A nanobody against an ASCH domain-containing protein: reading the interface one variant at a time

The target is an ASCH domain-containing protein from Candidatus Magasanikbacteria, and the binder is a nanobody, a single antibody domain that makes its contacts through three loops, CDR1 to CDR3.

Target sequence: MEKTVMRMMRVKRQYFNAILAGTKPLEVRVGYSNIKGIKKGEHIRLECGRHYGIVEVADVRIYPTFAEMLAHEKAGQIVPDDSARALNILRSIYPKEKEDLGVYVFQFKVIKKATGN
Starting nanobody sequence: QVQLQESGGGLVQAGESLRLSCAASGGTFSDYDMGWFRQAPGKEREFVASIWWNGRNTYAMDFVKGRFTISRDNSKNTLYLQMNSLKPEDTAVYYCAATDGGEFVESESYYDYWGQGTQVTVSS

The predicted pose of the binder on its target:
Amino acid sequence: MEKTVMRMMRVKRQYFNAILAGTKPLEVRVGYSNIKGIKKGEHIRLECGRHYGIVEVADVRIYPTFAEMLAHEKAGQIVPDDSARALNILRSIYPKEKEDLGVYVFQFKVIKKATGN
Amino acid sequence: QVQLQESGGGLVQAGESLRLSCAASGGTFSDYDMGWFRQAPGKEREFVASIWWNGRNTYAMDFVKGRFTISRDNSKNTLYLQMNSLKPEDTAVYYCAATDGGEFVESESYYDYWGQGTQVTVSS
Repeated sequence: MEKTVMRMMRVKRQYFNAILAGTKPLEVRVGYSNIKGIKKGEHIRLECGRHYGIVEVADVRIYPTFAEMLAHEKAGQIVPDDSARALNILRSIYPKEKEDLGVYVFQFKVIKKATGN
Repeated sequence: QVQLQESGGGLVQAGESLRLSCAASGGTFSDYDMGWFRQAPGKEREFVASIWWNGRNTYAMDFVKGRFTISRDNSKNTLYLQMNSLKPEDTAVYYCAATDGGEFVESESYYDYWGQGTQVTVSS
């Protein structure tokens, strides 16, 4: 008998702000076991330091590579301020062996805007 | 923006211990996740260990697991690396680094602020 616990994702300040403002609706992760378990309709607590907001996972899309994902997704929804460098940014975060776990795109709907303290 | 300064490096014999410190100033230290990186001669800088802003979670690479312990004291604005059972292979310049969030603590591109480094030399 397990209680459902709201999942938490930690994000850098610039992306935290963009997600909760609605300008970055797409979050990209690689297929770690905790990422694979995230389902459409789930609420996620987004954290940046002591601040948090809540999003709903409106959709989940899976791709084999970052390049294939970027052929189907709008890069400006993933990296709003630097969309031309989206592939380079993702590859700088994730080495090839992590990309091989699968590329997960989460489409977020903002439920609760950022709050702190 | 935060400014970082490492200290505590030096020359030691294999099997000995050192404690590195990283003093933070010019910002709110408890807003940052912190990491240690190292760069051996002729090699790329590599991730060693990280700690969350609140100190509750740490992560370390397998090559130092059980020997190195990362910690922080937010009341003193200081990050630490306790290095035990040192080996000649641990010889490197050690850097502390800070980031304002995220989960990809192994990538040096994720860290925005860096110290100047402290040399650790381990002789056999």

Residues are numbered sequentially along each chain. Every structure here is a computed model, and every statement about binding is inferred from such models, not from an experiment.

The site on the target is rich in positive charge. Arg10, Lys12, Arg13, Arg29 and Arg50 lie in or near it, with Met8, Met9, Ile93 and Tyr94 offering greasier surface. The starting nanobody meets it with acids: Asp31 pairs with the target's Arg50, Asp33 with Arg10, Glu103 with Arg29 and Asp112 with Lys12. Trp52 packs on Met8 and Arg10, Trp53 on Gly49 and Arg50, and in CDR3 Phe104 and Tyr110 both reach Ile93. Each variant below is compared with the best design so far, which at first is this starting nanobody.

Variant 1. The substitution is S109G, in CDR3. Predicted affinity is essentially unchanged, and the starting design stays the best so far. Ser109 makes only marginal contact with the target's Ser92, and Gly109 does the same. Nearby, the binder's Ser107 gains a hydrogen bond to the backbone of Ile93, while Trp52 loses its packing on Met8. A likely reason for the small effect is that the serine side chain had little contact to lose.

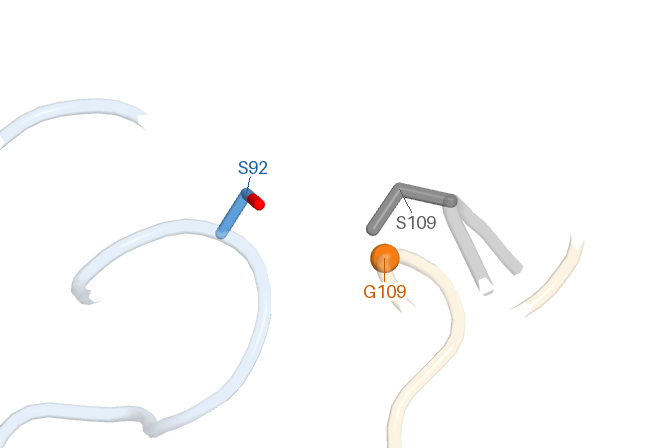
S109G beside the target's Ser92, with the old side chain in gray, the new one in orange and the target's residues in blue. Throughout, dashed lines are the polar contacts of just the one model drawn; some don't hold up in repeat predictions, and the text doesn't count them.

Variant 2. D100Q, also in CDR3, performs about as well in silico as the starting design, which is kept. Asp100 packs on the target's Arg13 and its side chain hydrogen-bonds to that residue's backbone. Gln100 still packs there, but the hydrogen bond now runs between the two backbones. Both side chains are polar and similar in reach, which may be why the exchange is tolerated.

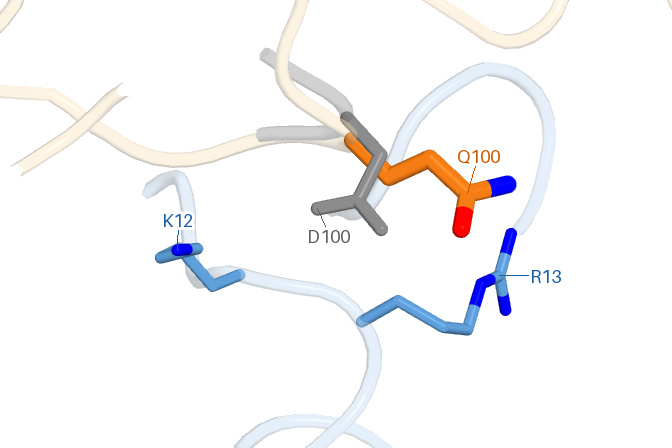
D100Q near the target's Lys12 and Arg13.

Variant 3. Three CDR3 substitutions arrive together: E103D/S109A/Y110E. The variant outperforms the starting design in silico and becomes the best design so far. Asp103 keeps the salt bridge with the target's Arg29 and adds a hydrogen bond to Tyr94, but gives up Glu103's contacts with Met9 and Arg10. Ala109 now packs on Ser92 and Ile93. Glu110 keeps its backbone hydrogen bond to Lys12 and its packing on Ile93. The retained acid at 103 plausibly helps hold Arg29, but nothing here separates the three contributions.

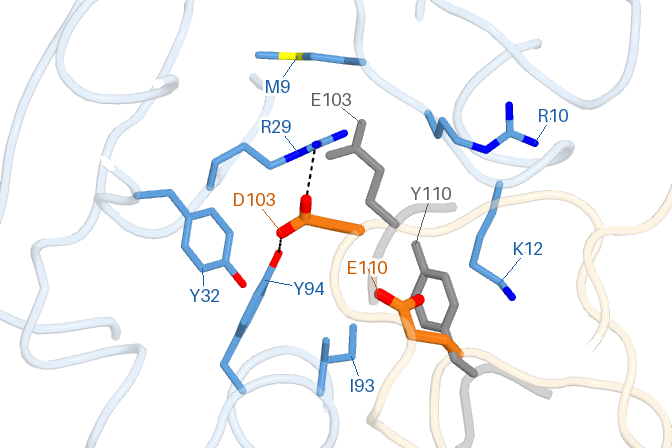
E103D and Y110E among target residues including Arg10, Lys12, Arg29, Ile93 and Tyr94.

Variant 4. D33E/G102K/F104L changes one CDR1 residue and two in CDR3. It is far less likely to bind, by the model, so the best design so far is unchanged. Before the change, Asp33 pairs with the target's Arg10, Gly102 lies close to Arg10, Val11 and Lys12, and Phe104 packs on Ile93, Tyr94, Pro95 and Lys98. Afterwards the model finds no dependable placement for the binder, so there are no new contacts to read. Lys102 would bring positive charge towards Arg10 and Lys12, a possible source of repulsion, though the blame cannot be divided among the three.

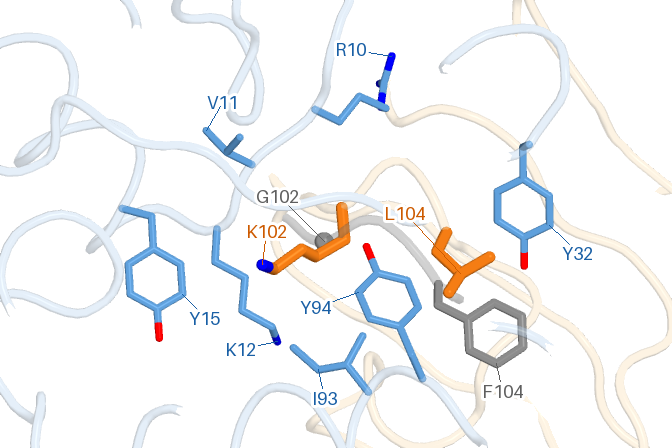
F104L and G102K, with target residues including Arg10, Lys12, Tyr32, Ile93 and Tyr94.

Variant 5. With D103F, a single CDR3 substitution, predicted affinity falls sharply, and the variant is not carried forward. Asp103 has a salt bridge with the target's Arg29 and a hydrogen bond to Tyr94. Phe103 packs on both residues and also reaches Tyr32 and Ile35, yet it cannot replace the charge. Contacts made by Thr99, Ala109 and Glu110 are lost as well. The inference is that a carboxylate facing arginine is worth more here than additional aromatic packing.

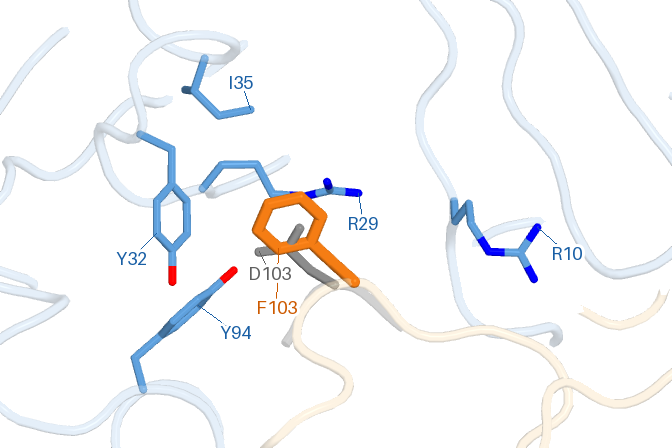
D103F near the target's Arg10, Arg29, Tyr32, Ile35 and Tyr94.

Variant 6. D33R/F104R/S107R puts three arginines into the binding loops. The variant greatly underperforms the best design so far in silico, and that design stands. The original residues pair with the target's Arg10 (Asp33), pack on Ile93 and its neighbors (Phe104), and hydrogen-bond to the backbone of Ser92 and Ile93 (Ser107). In the variant, the binder's position on the target is too uncertain to interpret. Adding positive charge to a site already rich in it probably causes repulsion, but the three effects remain entangled.

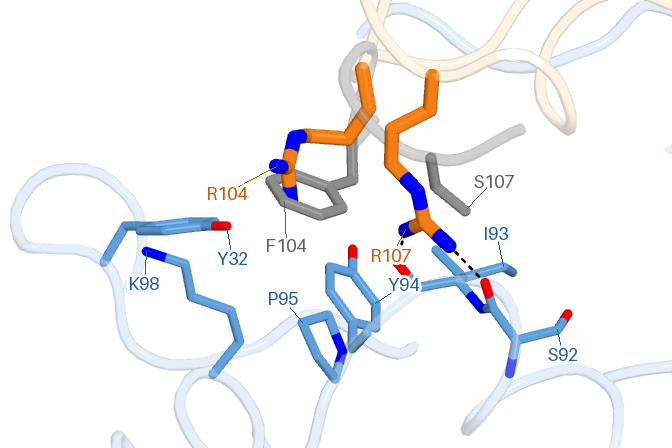
F104R and S107R around target residues including Tyr32, Ser92, Ile93 and Tyr94.

Variant 7. D33P changes CDR1 alone. Predicted affinity drops heavily, and the substitution is discarded. Asp33 forms a salt bridge with the target's Arg10, whereas proline has no charge with which to form one. The model no longer places the binder reliably. Loss of that charge is the simplest explanation, although proline may also alter the loop's shape.

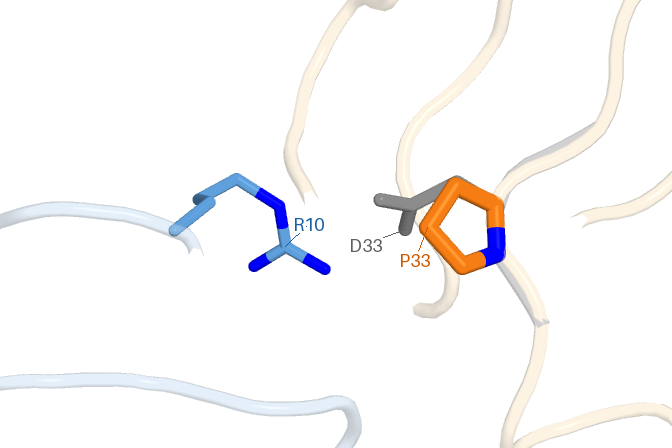
D33P near the target's Arg10, with the variant laid onto the earlier design's pose.

Variant 8. E110M, in CDR3, is more likely to bind, by the model, and becomes the best design so far. Met110 keeps the backbone hydrogen bond to the target's Lys12 and the packing on Ile93, and now packs on Lys12 too. Elsewhere, Asp100 gains a salt bridge with Lys12, and Gly102 and Asp103 gain hydrogen bonds to Arg10, while Asp103 lets go of Tyr94. A nonpolar side chain probably suits the surface of Ile93 better than a charged one.

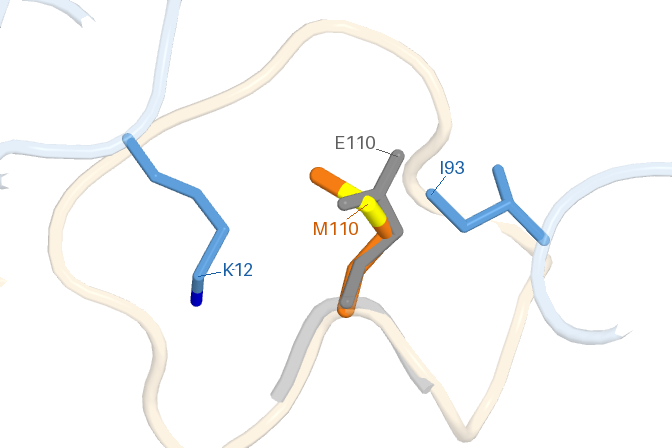
E110M against the target's Lys12 and Ile93.

Variant 9. F104P leaves predicted affinity about level, so the best design so far is retained. Pro104 packs on the target's Ile93 and Tyr94, just as Phe104 does. Hydrogen bonds from Trp53 to Gly49, and from Gly102 and Asp103 to Arg10, disappear. Preserved packing may account for part of the tolerance, but the contacts do not explain why those losses cost so little.

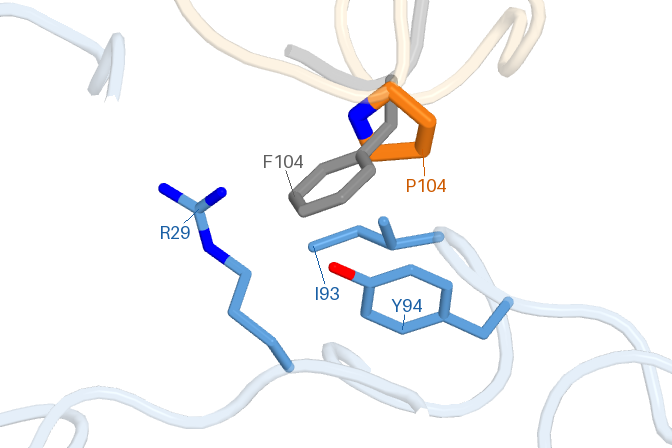
F104P near the target's Arg29, Ile93 and Tyr94.

Variant 10. G102E/S107V/A109S combines three CDR3 substitutions and is predicted to bind far less well, so none is kept. Gly102 hydrogen-bonds through its backbone to the target's Arg10, Ser107 hydrogen-bonds to the backbone of Ser92 and Ile93, and Ala109 packs on those same two residues. No trustworthy arrangement emerges for the variant. Valine's side chain cannot form the hydrogen bonds that serine's does, which may contribute, but no single change can be held responsible.

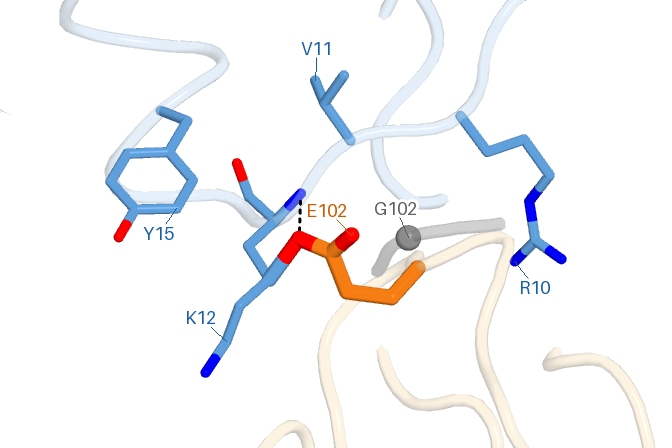
G102E near the target's Arg10, Val11, Lys12 and Tyr15.

Variant 11. D103E/A109E/M110Y falls far behind the best design so far in silico and is set aside. Glu103 keeps its salt bridge with the target's Arg29 but loses the one Asp103 makes with Arg10. Glu109 gives up Ala109's packing on Ile93 and only grazes Lys12 and Ser92. Tyr110 reproduces Met110's contacts. Salt bridges and hydrogen bonds from Asp100, Thr99 and Ser107 also go. A bulky, charged residue at 109 may fit poorly beside Ile93, but the combination leaves this unproven.

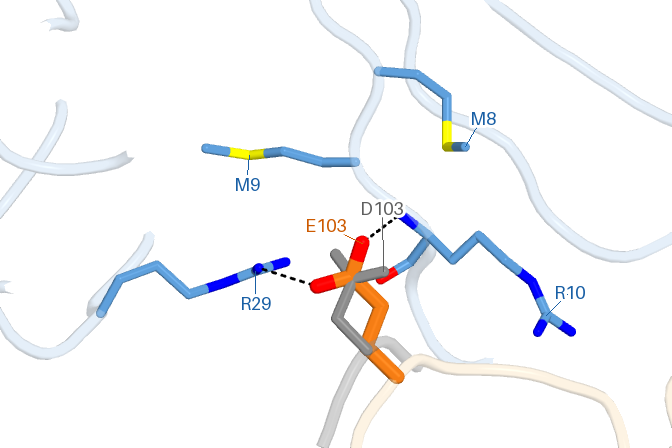
D103E near the target's Met8, Met9, Arg10 and Arg29.

Variant 12. D103N removes a charge while barely changing the side chain's size. Predicted affinity falls steeply, and Asp103 stays. Aspartate forms salt bridges with the target's Arg10 and Arg29 and hydrogen-bonds to Arg10. Asn103 packs on Arg29 and hydrogen-bonds to Tyr94, but its contacts with Arg10 are gone. The likely lesson is that polarity alone is not enough between two arginines.

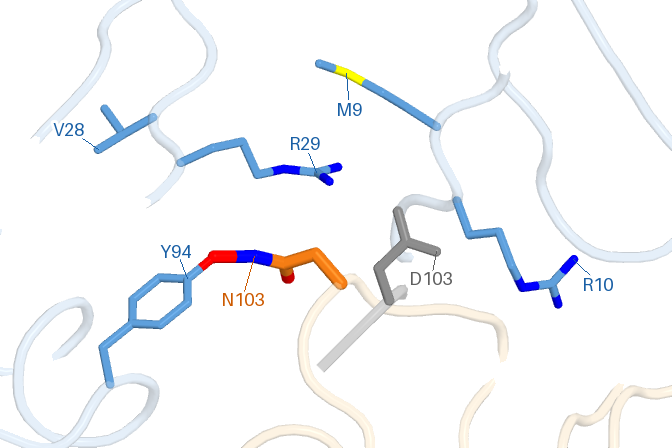
D103N near target residues including Arg10, Arg29 and Tyr94.

Variant 13. V105S, in CDR3, scarcely shifts predicted affinity, and the best design so far does not change. Val105 sits at the margin of the target's Arg10, and Ser105 has no lasting contact at all. Trp53 also loses its hydrogen bond to Gly49. Since the valine contributes so little contact, its replacement would be expected to matter little.

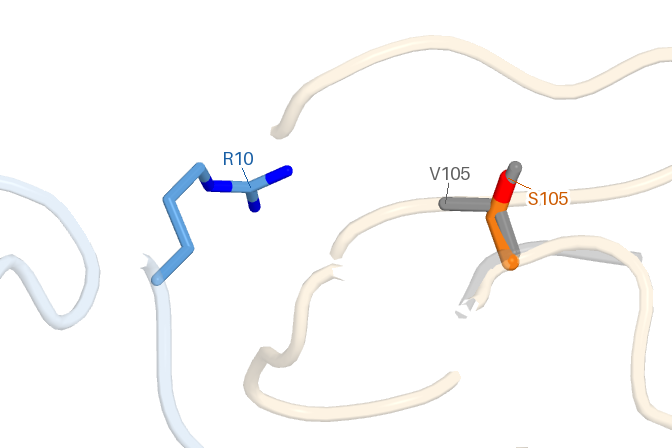
V105S near the target's Arg10.

Variant 14. D33K reverses the charge at this CDR1 position. The variant is much less likely to bind, by the model, and is dropped. Asp33's salt bridge with the target's Arg10 cannot form with lysine, and the model gives no consistent docking to examine. Repulsion between two positive side chains is the probable cause.

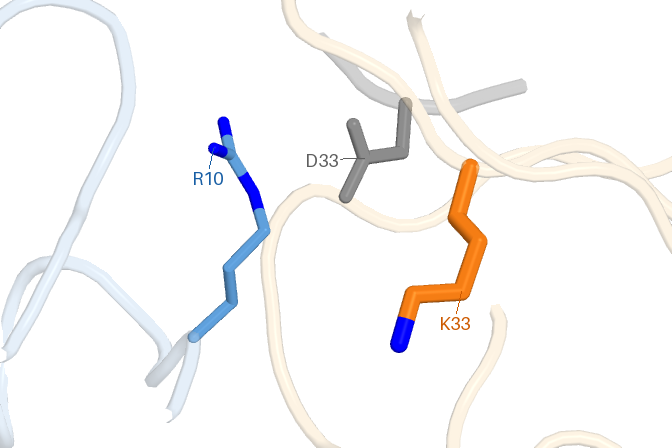
D33K near the target's Arg10.

Variant 15. F104E exchanges an aromatic CDR3 residue for an acid. It outperforms its predecessor in silico and becomes the best design so far. Phe104 packs on the target's Ile93 and Tyr94. Glu104 keeps both contacts, packs on Tyr32 as well and hydrogen-bonds to it. A polar side chain that can satisfy Tyr32 without abandoning its neighbors is a plausible source of the gain.

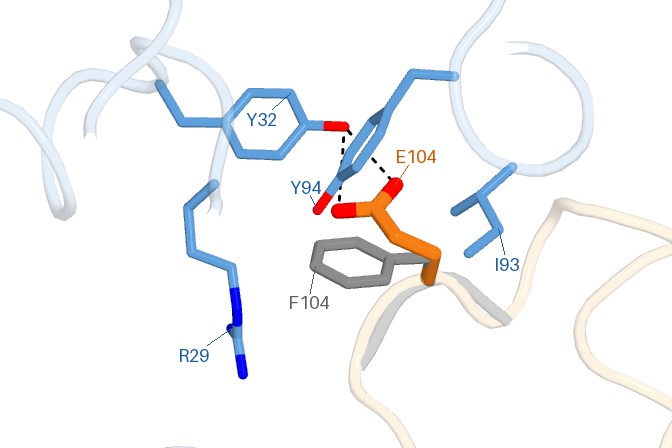
F104E near the target's Arg29, Tyr32, Ile93 and Tyr94.

Variant 16. W52D, in CDR2, lowers predicted affinity, and Trp52 is retained. The tryptophan packs on the target's Met8 and Arg10, while Asp52 merely brushes Arg10. The salt bridges from Asp33 to Arg10 and from Asp100 to Lys12 vanish too. Aspartate is probably too small to replace the broad aromatic surface, even with a favorable charge.

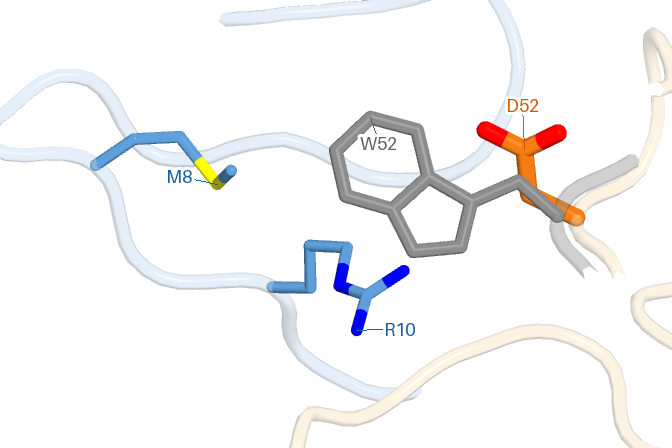
W52D near the target's Met8 and Arg10.

The best design overall is the one reached with F104E. It carries E103D, S109A, Y110M and F104E relative to the start, and its predicted affinity is far higher than the starting nanobody's.

Final nanobody sequence: QVQLQESGGGLVQAGESLRLSCAASGGTFSDYDMGWFRQAPGKEREFVASIWWNGRNTYAMDFVKGRFTISRDNSKNTLYLQMNSLKPEDTAVYYCAATDGGDEVESEAMYDYWGQGTQVTVSS

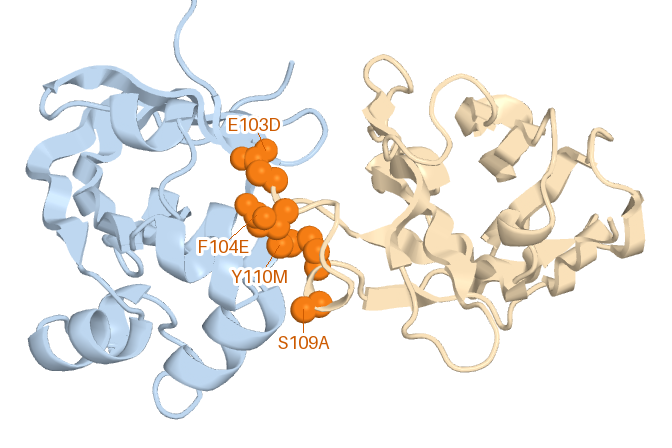
The whole final complex, with the target in pale blue, the binder in pale orange and the side chains that differ from the start as orange spheres.

What this target wants, as far as the predictions favor anything, is negative charge placed precisely against its arginines, supported by packing. Asp33 faces Arg10, and every variant that replaces it does far worse, including proline and lysine on their own. At 103 an acid is favored: phenylalanine and asparagine each fail alone, while the choice between aspartate and glutamate was never isolated. Trp52 supplies broad aromatic packing that aspartate does not replace.

Around Ile93, the predictions favor methionine over glutamate at 110; tyrosine makes similar contacts there but was never compared with methionine alone. Glutamate suits 104, next to Tyr32, and proline there matches phenylalanine. Small residues at 107 and 109 accompany the best designs, though their larger replacements were tested only in combinations. Positions 100 and 105 tolerated the single changes tried, but D100Q was tested before Asp100 had its salt bridge with Lys12. The clearest things to avoid are a positive charge facing Arg10 and the loss of the acid at 103.